The target is a DUF4156 domain-containing protein from Neisseria, or possibly one domain of it. The antibody Fv studied here sat on a largely helical site, formed by one helix with the loop that follows it and by the C-terminal helix with its tail. All structures and outcomes described are model predictions rather than experimental results.

Target sequence: MKYTLLTITGAFFLLSACSSHTYIKTGKPEDIAQIKHICIIPNSKSTPATYHQNLAASLSAKGISSETVTLGDSRLYTPECKYNLRYHSTGNTKQIKKIAVLIRTPQYEVRRVKYTIKNSNDTIDQQTDAVVNLLLAH

Starting Fv: VH: DVQLQESGPGLVKPSQSLSLTCSVTGYSITEGGGFNWIRQFPGNKLEWMGYITFDGLTRYNPSLKNRVSITRDTSKNQFFLKLNSVTAEDTARYYCTRLQGFVTYWGQGTLVTVSA VL: DIVMTQSQKFMSTSVGDRVSITCKASQNIGILVAWYQQKPGQSPKLLIYSASTRNTGVPDRFTGSGSGTDFTLTINNMKSEDLADYFCQQTIRYPLTFGAGTKLELK

Structure prediction before any mutation:
Amino acid sequence: MKYTLLTITGAFFLLSACSSHTYIKTGKPEDIAQIKHICIIPNSKSTPATYHQNLAASLSAKGISSETVTLGDSRLYTPECKYNLRYHSTGNTKQIKKIAVLIRTPQYEVRRVKYTIKNSNDTIDQQTDAVVNLLLAH
Amino acid sequence: DVQLQESGPGLVKPSQSLSLTCSVTGYSITEGGGFNWIRQFPGNKLEWMGYITFDGLTRYNPSLKNRVSITRDTSKNQFFLKLNSVTAEDTARYYCTRLQGFVTYWGQGTLVTVSA
Amino acid sequence: DIVMTQSQKFMSTSVGDRVSITCKASQNIGILVAWYQQKPGQSPKLLIYSASTRNTGVPDRFTGSGSGTDFTLTINNMKSEDLADYFCQQTIRYPLTFGAGTKLELK
């Protein structure tokens, strides 16, 4: 599977050949630079239960604050949670094969990243670093 | 404008600890950013040493083999580098930086020489 | 760790030339590369991030391009003030890693 990055009017679609299969689709590129806080909605079904902590640390390294908010919580409808982050993975909790991450508002998708993990030596923090930086690139 | 300024001893003896301070002005270190230490060796090679974030999380370069620690004093708007068990190979210009998103702000750098 | 390779340690150039400095990543990093300029006695100065986005105040004669593993910094209409060391840096994950640098010199 190959991912393609095309630069169109401030949007980026990543072109990837064979070594790391990365896919980016940007719905609202102008929002990316405005993100200061992200409400993370945890998903532990196919992803390690603490993965949201690794995502939060990677966001923090970029100067973006975050909080964890359970799906269905009224907190998600507050202005502070304008941007929420959702994720899911394939593989198992010991070894993630693919991770898909989405930033959205209640009205629209801001950016979606799919990241295929090719090297089993990558730590979870290295995976979340890569995904977060791809989500925020502008 | 955000400014970062490194300070500390310019000469350190082998086997001792190197301690540096980064003083940040024009911005609170608790409001946002990743606050990093980066050093530049003779010959210009650059090495990221580690960071402390605006909310106090740390991460270190594994190449430093746990010799490094980074701390902060939010009341003084400062963060600190400590590098233990130094050798002549730790002679470098040490920079503190702030990363916000993809934009990096650099201090002036301070030369530290490790010599007997 | 991701290794960033600048195969050209030195480049000779003349005022008015187009100069291209290359950088290769040891794995796919998307567009997540930054370029820095460093003049003698100064700290590195961010020129370009995300492969092609110029930092505030950077002249438009500096352009960045590439994705995946191969990246280029191009200086159009080279000026004497552009004589410096140029470093690439991957910004996708920690530890952050830098190329060894390319020094621009006059012929």

Numbering is sequential along each chain. Binder residues are marked HC (heavy chain) or LC (light chain), and unmarked residues belong to the target. At the start, CDR-H2 lay along the stretch from Ala57 to Ser65, CDR-H3 reached between Lys62 and the C-terminal helix, and the LC loops followed the target from Asp122 to His138. Each design was compared with the baseline, the best design up to that point.

The first design combined LC Tyr49 to Ala, in the framework, with LC Thr53 to Glu, in CDR-L2, and it looked like a far worse binder in the prediction. LC Tyr49 had only grazed His138, and alanine made no steady contact. The glutamate rested against His138 without the threonine's hydrogen bond to its backbone. Further in, HC Phe102 lost Lys62 and Asn133, and LC Tyr94 lost its backbone bond to Asp129, suggesting that a disturbance at the rim had spread inward.

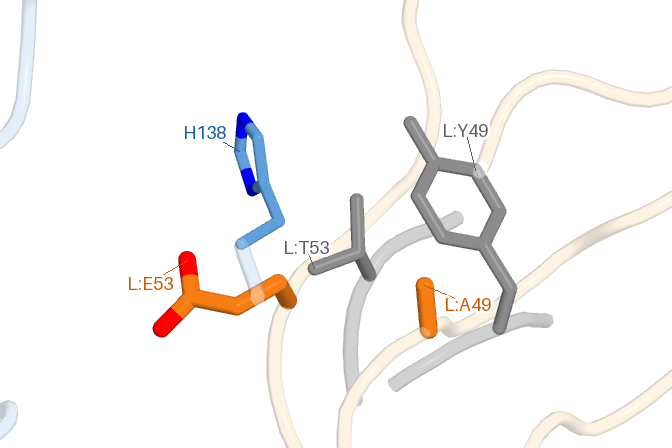
LC Tyr49 to Ala and LC Thr53 to Glu near His138, with old side chains gray, new ones orange and target residues blue. The close-ups each come from a single predicted structure, whose polar contacts are dashed; some don't hold up in repeat predictions, and the text doesn't count them.

Applied together, HC Asp55 to Glu and HC Phe102 to Arg were predicted to disfavor binding strongly, and no reliable pose emerged. The aspartate in CDR-H2 had hydrogen-bonded to Ser60, while the CDR-H3 ring had lain among Lys62, Asn133, Leu136 and Ala137. A positive charge probably suits that partly nonpolar pocket beside a lysine poorly, though the longer acid may also have contributed.

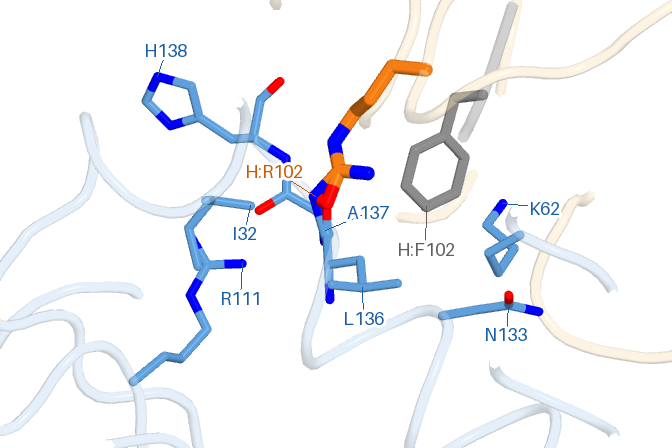
HC Phe102 to Arg, with Lys62, Asn133, Leu136 and Ala137.

The design with HC Leu57 to His and HC Gly101 to Glu was a much weaker predicted binder than the baseline, and could not be placed with confidence. The CDR-H2 leucine had made a nonpolar contact with Ala57, which polar histidine might match less well. The CDR-H3 glycine had bonded to Lys62 through its backbone. Neither mutation could be blamed alone.

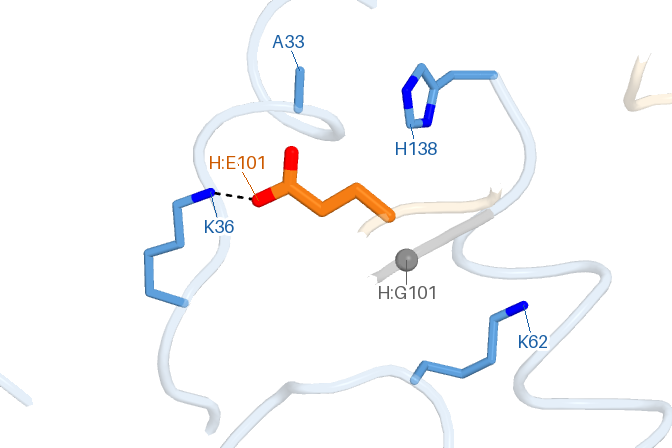
HC Gly101 to Glu, with Ala33, Lys36, Lys62 and His138.

With HC Phe54 to Leu and LC Ser50 to Ala introduced, predicted affinity fell sharply and the pose became uncertain. The CDR-H2 ring had covered Ser60, Gly63, Ile64 and Ser65, whereas the CDR-L2 serine had merely brushed Ala137 and His138. The likelier cause was that a shorter, branched leucine could not span that surface.

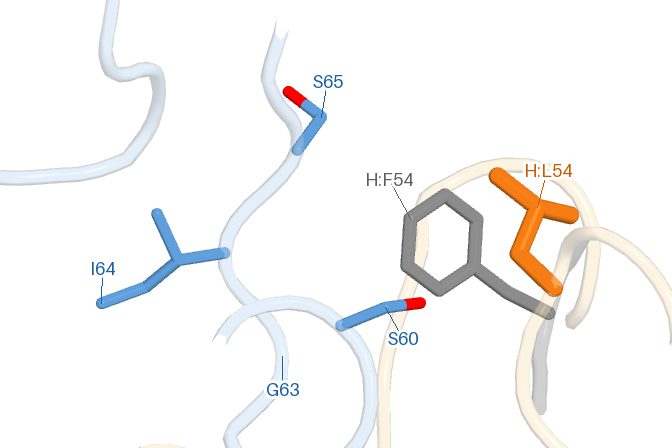
HC Phe54 to Leu, with Ser60, Gly63, Ile64 and Ser65.

Next came HC Tyr51 to Leu with HC Thr53 to Met, a pair computed to be heavily destabilizing for binding. These CDR-H2 residues had rested on Ala61 and Ser60, respectively, and the variant had no dependable pose. Such small target residues let the binder approach closely, so removing a ring and lengthening its neighbor may have spoiled the fit.

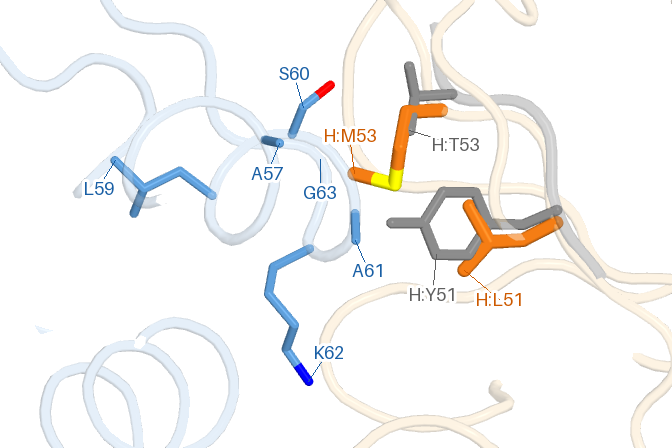
HC Tyr51 to Leu and HC Thr53 to Met, laid onto the earlier pose beside Ser60 and Ala61.

The LC Tyr94 to Phe variant looked like a better binder in the model and became the baseline. The CDR-L3 tyrosine had touched Ala61. Phenylalanine lay instead against Asp125, Gln126 and Asp129, keeping the backbone bond to Asp129 and adding one to Gln126. HC Arg59 gained a salt bridge to Asp125, and LC Arg93 reached Ala130. Without its hydroxyl, the ring apparently settled more snugly against the C-terminal helix.

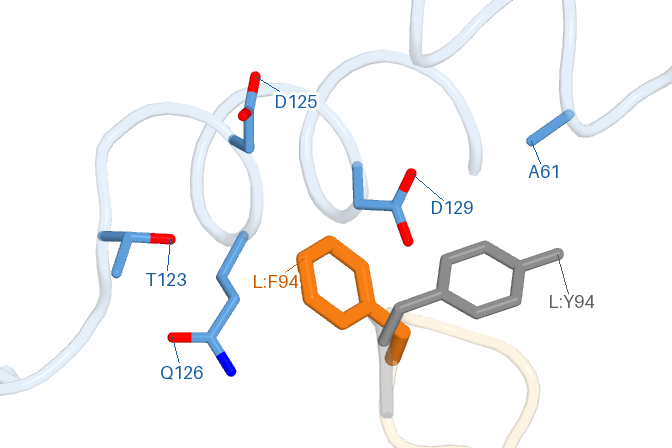
LC Tyr94 to Phe, with Ala61, Asp125, Gln126 and Asp129.

On this baseline, LC Thr91 to Arg strongly disfavored predicted binding and left no trustworthy pose. This CDR-L3 position had bonded to Asn133 through its backbone, so a long, charged side chain may have upset the loop arrangement that presented that bond.

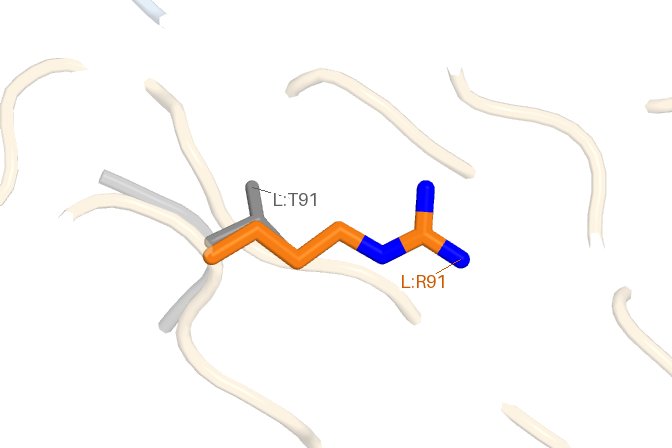
LC Thr91 to Arg, with no target residue close enough to be drawn.

The design pairing HC Phe54 to Met with HC Gly101 to Lys was a stronger predicted binder, and both mutations were carried forward. Methionine covered the same surface as the ring. Lysine kept the backbone bonds to Lys62, lay against Ile64, and hydrogen-bonded to the backbone of Ile32, Ala33 and Ile35. Its amine is a good partner for backbone carbonyls, which glutamate could not have served in this way. Backbone bonds also formed from HC Gly34 to Ala61 and between LC Thr53 and His138. The lysine seemed the likelier source of the gain, but it was not tested alone.

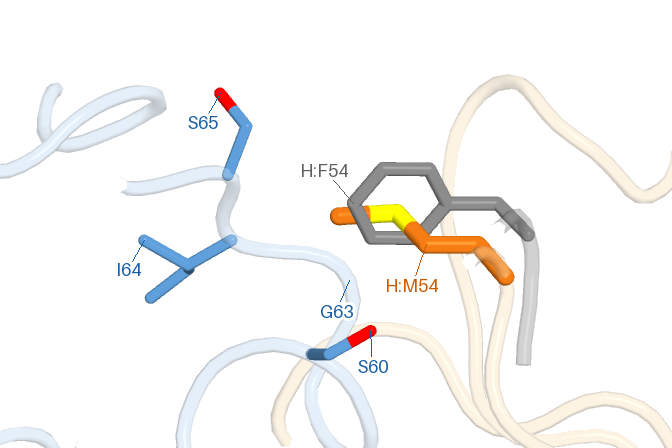
HC Phe54 to Met, with Ser60, Gly63, Ile64 and Ser65.

With LC Thr91 to Asp, predicted affinity held about steady, and the baseline stood. The backbone bond to Asn133 survived, and HC Arg59 picked up a salt bridge to Asp129 with no evident benefit. A side chain near threonine's size seemed acceptable here, even a charged one.

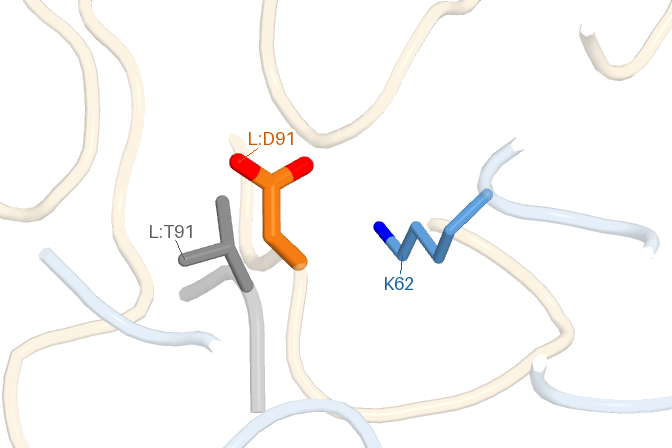
LC Thr91 to Asp, with Lys62.

The combination of LC Tyr49 to Leu and LC Pro95 to Ser was computed to be roughly neutral for binding and was not kept. Leucine gave up the faint contact with His138, and serine in CDR-L3 skimmed Gln126 as proline had. Losing the tyrosine ring was therefore probably not enough to explain the first design's drop.

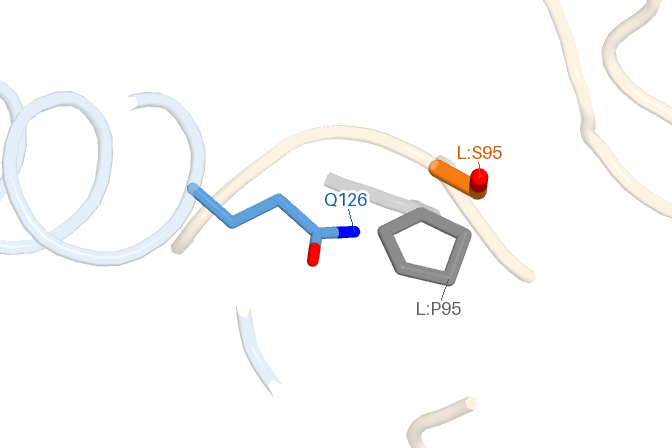
LC Pro95 to Ser, with Gln126.

The LC Ser50 to His variant was predicted to bind neither better nor worse, leaving the baseline in place. The larger histidine leaned on Ala137 and bonded to the His138 backbone. However, HC Phe102 lost Asn133 and Ala137, and HC Lys101 lost its bond to Ile32, so gains at the rim may have been offset at the center.

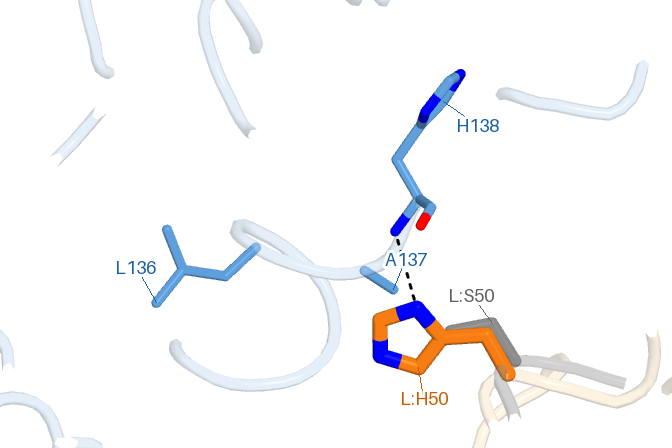
LC Ser50 to His, with Leu136, Ala137 and His138.

Applied to the baseline, LC Thr91 to Tyr disfavored binding in the prediction. The backbone bond to Asn133 remained, but hydrogen bonds were lost from HC Gly34 to Ala61, HC Thr53 to Ser60 and HC Gln100 to Gly63. The bulky ring may have nudged the HC loops away, consistent with arginine faring badly and aspartate being tolerated.

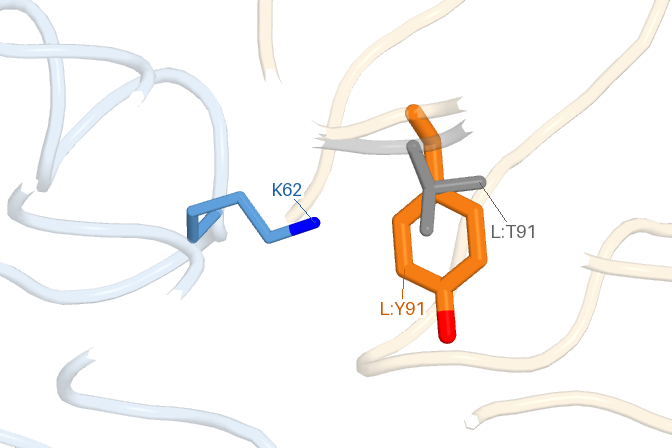
LC Thr91 to Tyr, with Lys62.

The design with HC Arg59 to Asn and HC Gln100 to Tyr was a far weaker predicted binder and had no well-defined pose. The CDR-H2 arginine had formed a salt bridge with Asp125, which short, neutral asparagine cannot do. The CDR-H3 glutamine had bonded to the Gly63 backbone, where a rigid ring might not fit. Either change could have been responsible.

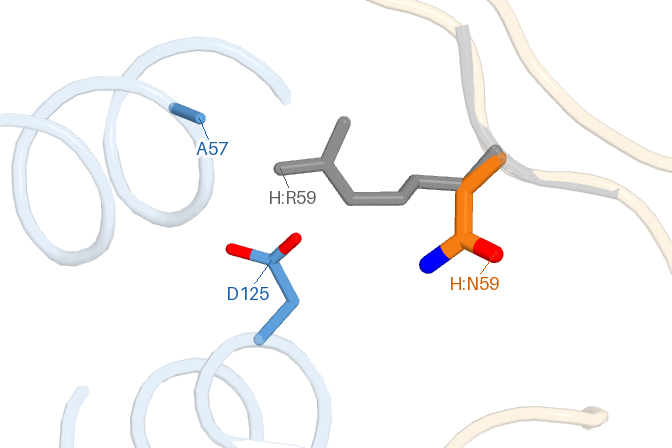
HC Arg59 to Asn, laid onto the earlier pose beside Ala57 and Asp125.

With HC Gln100 to Met and LC Ser50 to Ala, predicted affinity barely moved, and neither was adopted. Methionine still touched Gly63 but made no hydrogen bond, alanine had no lasting contact, and LC Thr53 released His138. These polar contacts seemed dispensable. Tolerance of the alanine here also pointed to HC Leu54 as the trouble in their earlier pairing.

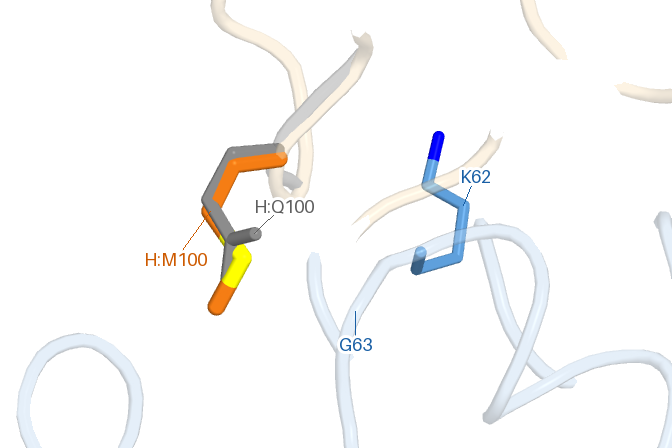
HC Gln100 to Met, with Lys62 and Gly63.

Then came HC Gly34 to Ser with HC Met54 to Phe, which the model found stabilizing for binding, making this the baseline. In CDR-H1, glycine had met Ala61 backbone to backbone, whereas serine both bonded to that backbone and nestled against the residue. The restored ring covered the same residues as methionine, while HC Thr53 lost its Ser60 bond and its contact with Ala61. A closer fit around Ala61 from the serine is plausible, but the two mutations were not separated.

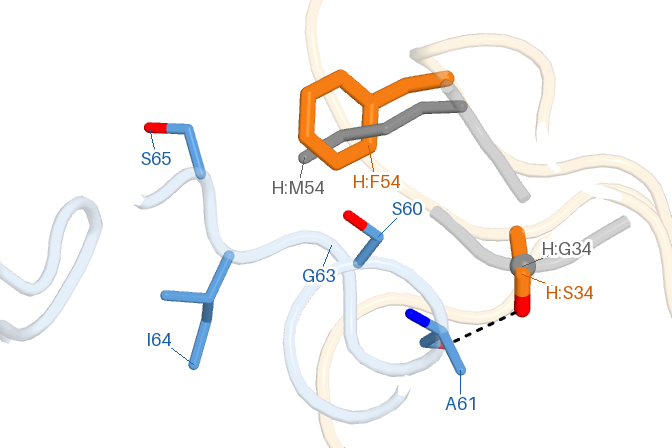
HC Gly34 to Ser and HC Met54 to Phe, with Ser60, Ala61, Gly63, Ile64 and Ser65.

That design was the best overall, with a confidently modelled interface and far better predicted binding than the start. Its net mutations were HC Gly34 to Ser, HC Gly101 to Lys and LC Tyr94 to Phe.

Final Fv: VH: DVQLQESGPGLVKPSQSLSLTCSVTGYSITEGGSFNWIRQFPGNKLEWMGYITFDGLTRYNPSLKNRVSITRDTSKNQFFLKLNSVTAEDTARYYCTRLQKFVTYWGQGTLVTVSA VL: DIVMTQSQKFMSTSVGDRVSITCKASQNIGILVAWYQQKPGQSPKLLIYSASTRNTGVPDRFTGSGSGTDFTLTINNMKSEDLADYFCQQTIRFPLTFGAGTKLELK

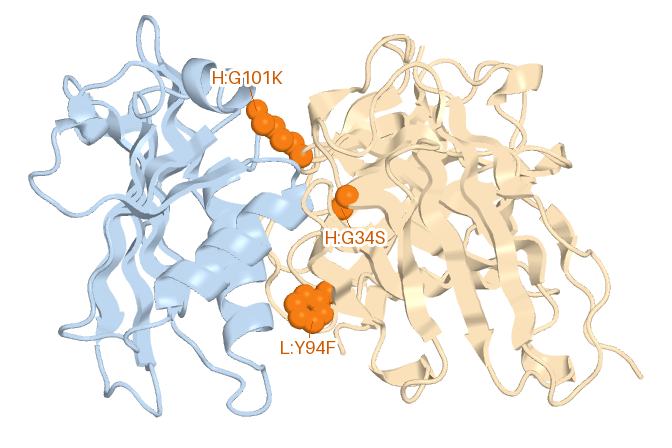
The final complex, with the target pale blue, the binder pale orange and side chains that differ from the start as orange spheres.

The predictions favor a binder that grips both helices and the loop from Gly63. Phenylalanine suits LC 94, against the C-terminal helix, and HC 102, between Lys62 and Leu136, while HC 54 takes phenylalanine or methionine. They also favor lysine at HC 101 for the backbone around Ala33, serine at HC 34 beside Ala61, and keeping HC Arg59 and LC Arg93 opposite Asp125, Asp129 and Asp122. LC 91 does best when small, and extra contact with the tail from LC 50 offered no predicted gain. The clearest thing to avoid is bulk at LC 91. On less direct evidence from paired mutations, the predictions also discourage leucine at HC 54, arginine at HC 102, glutamate at HC 101 or LC 53, and reshaping HC Tyr51 and HC Thr53 together.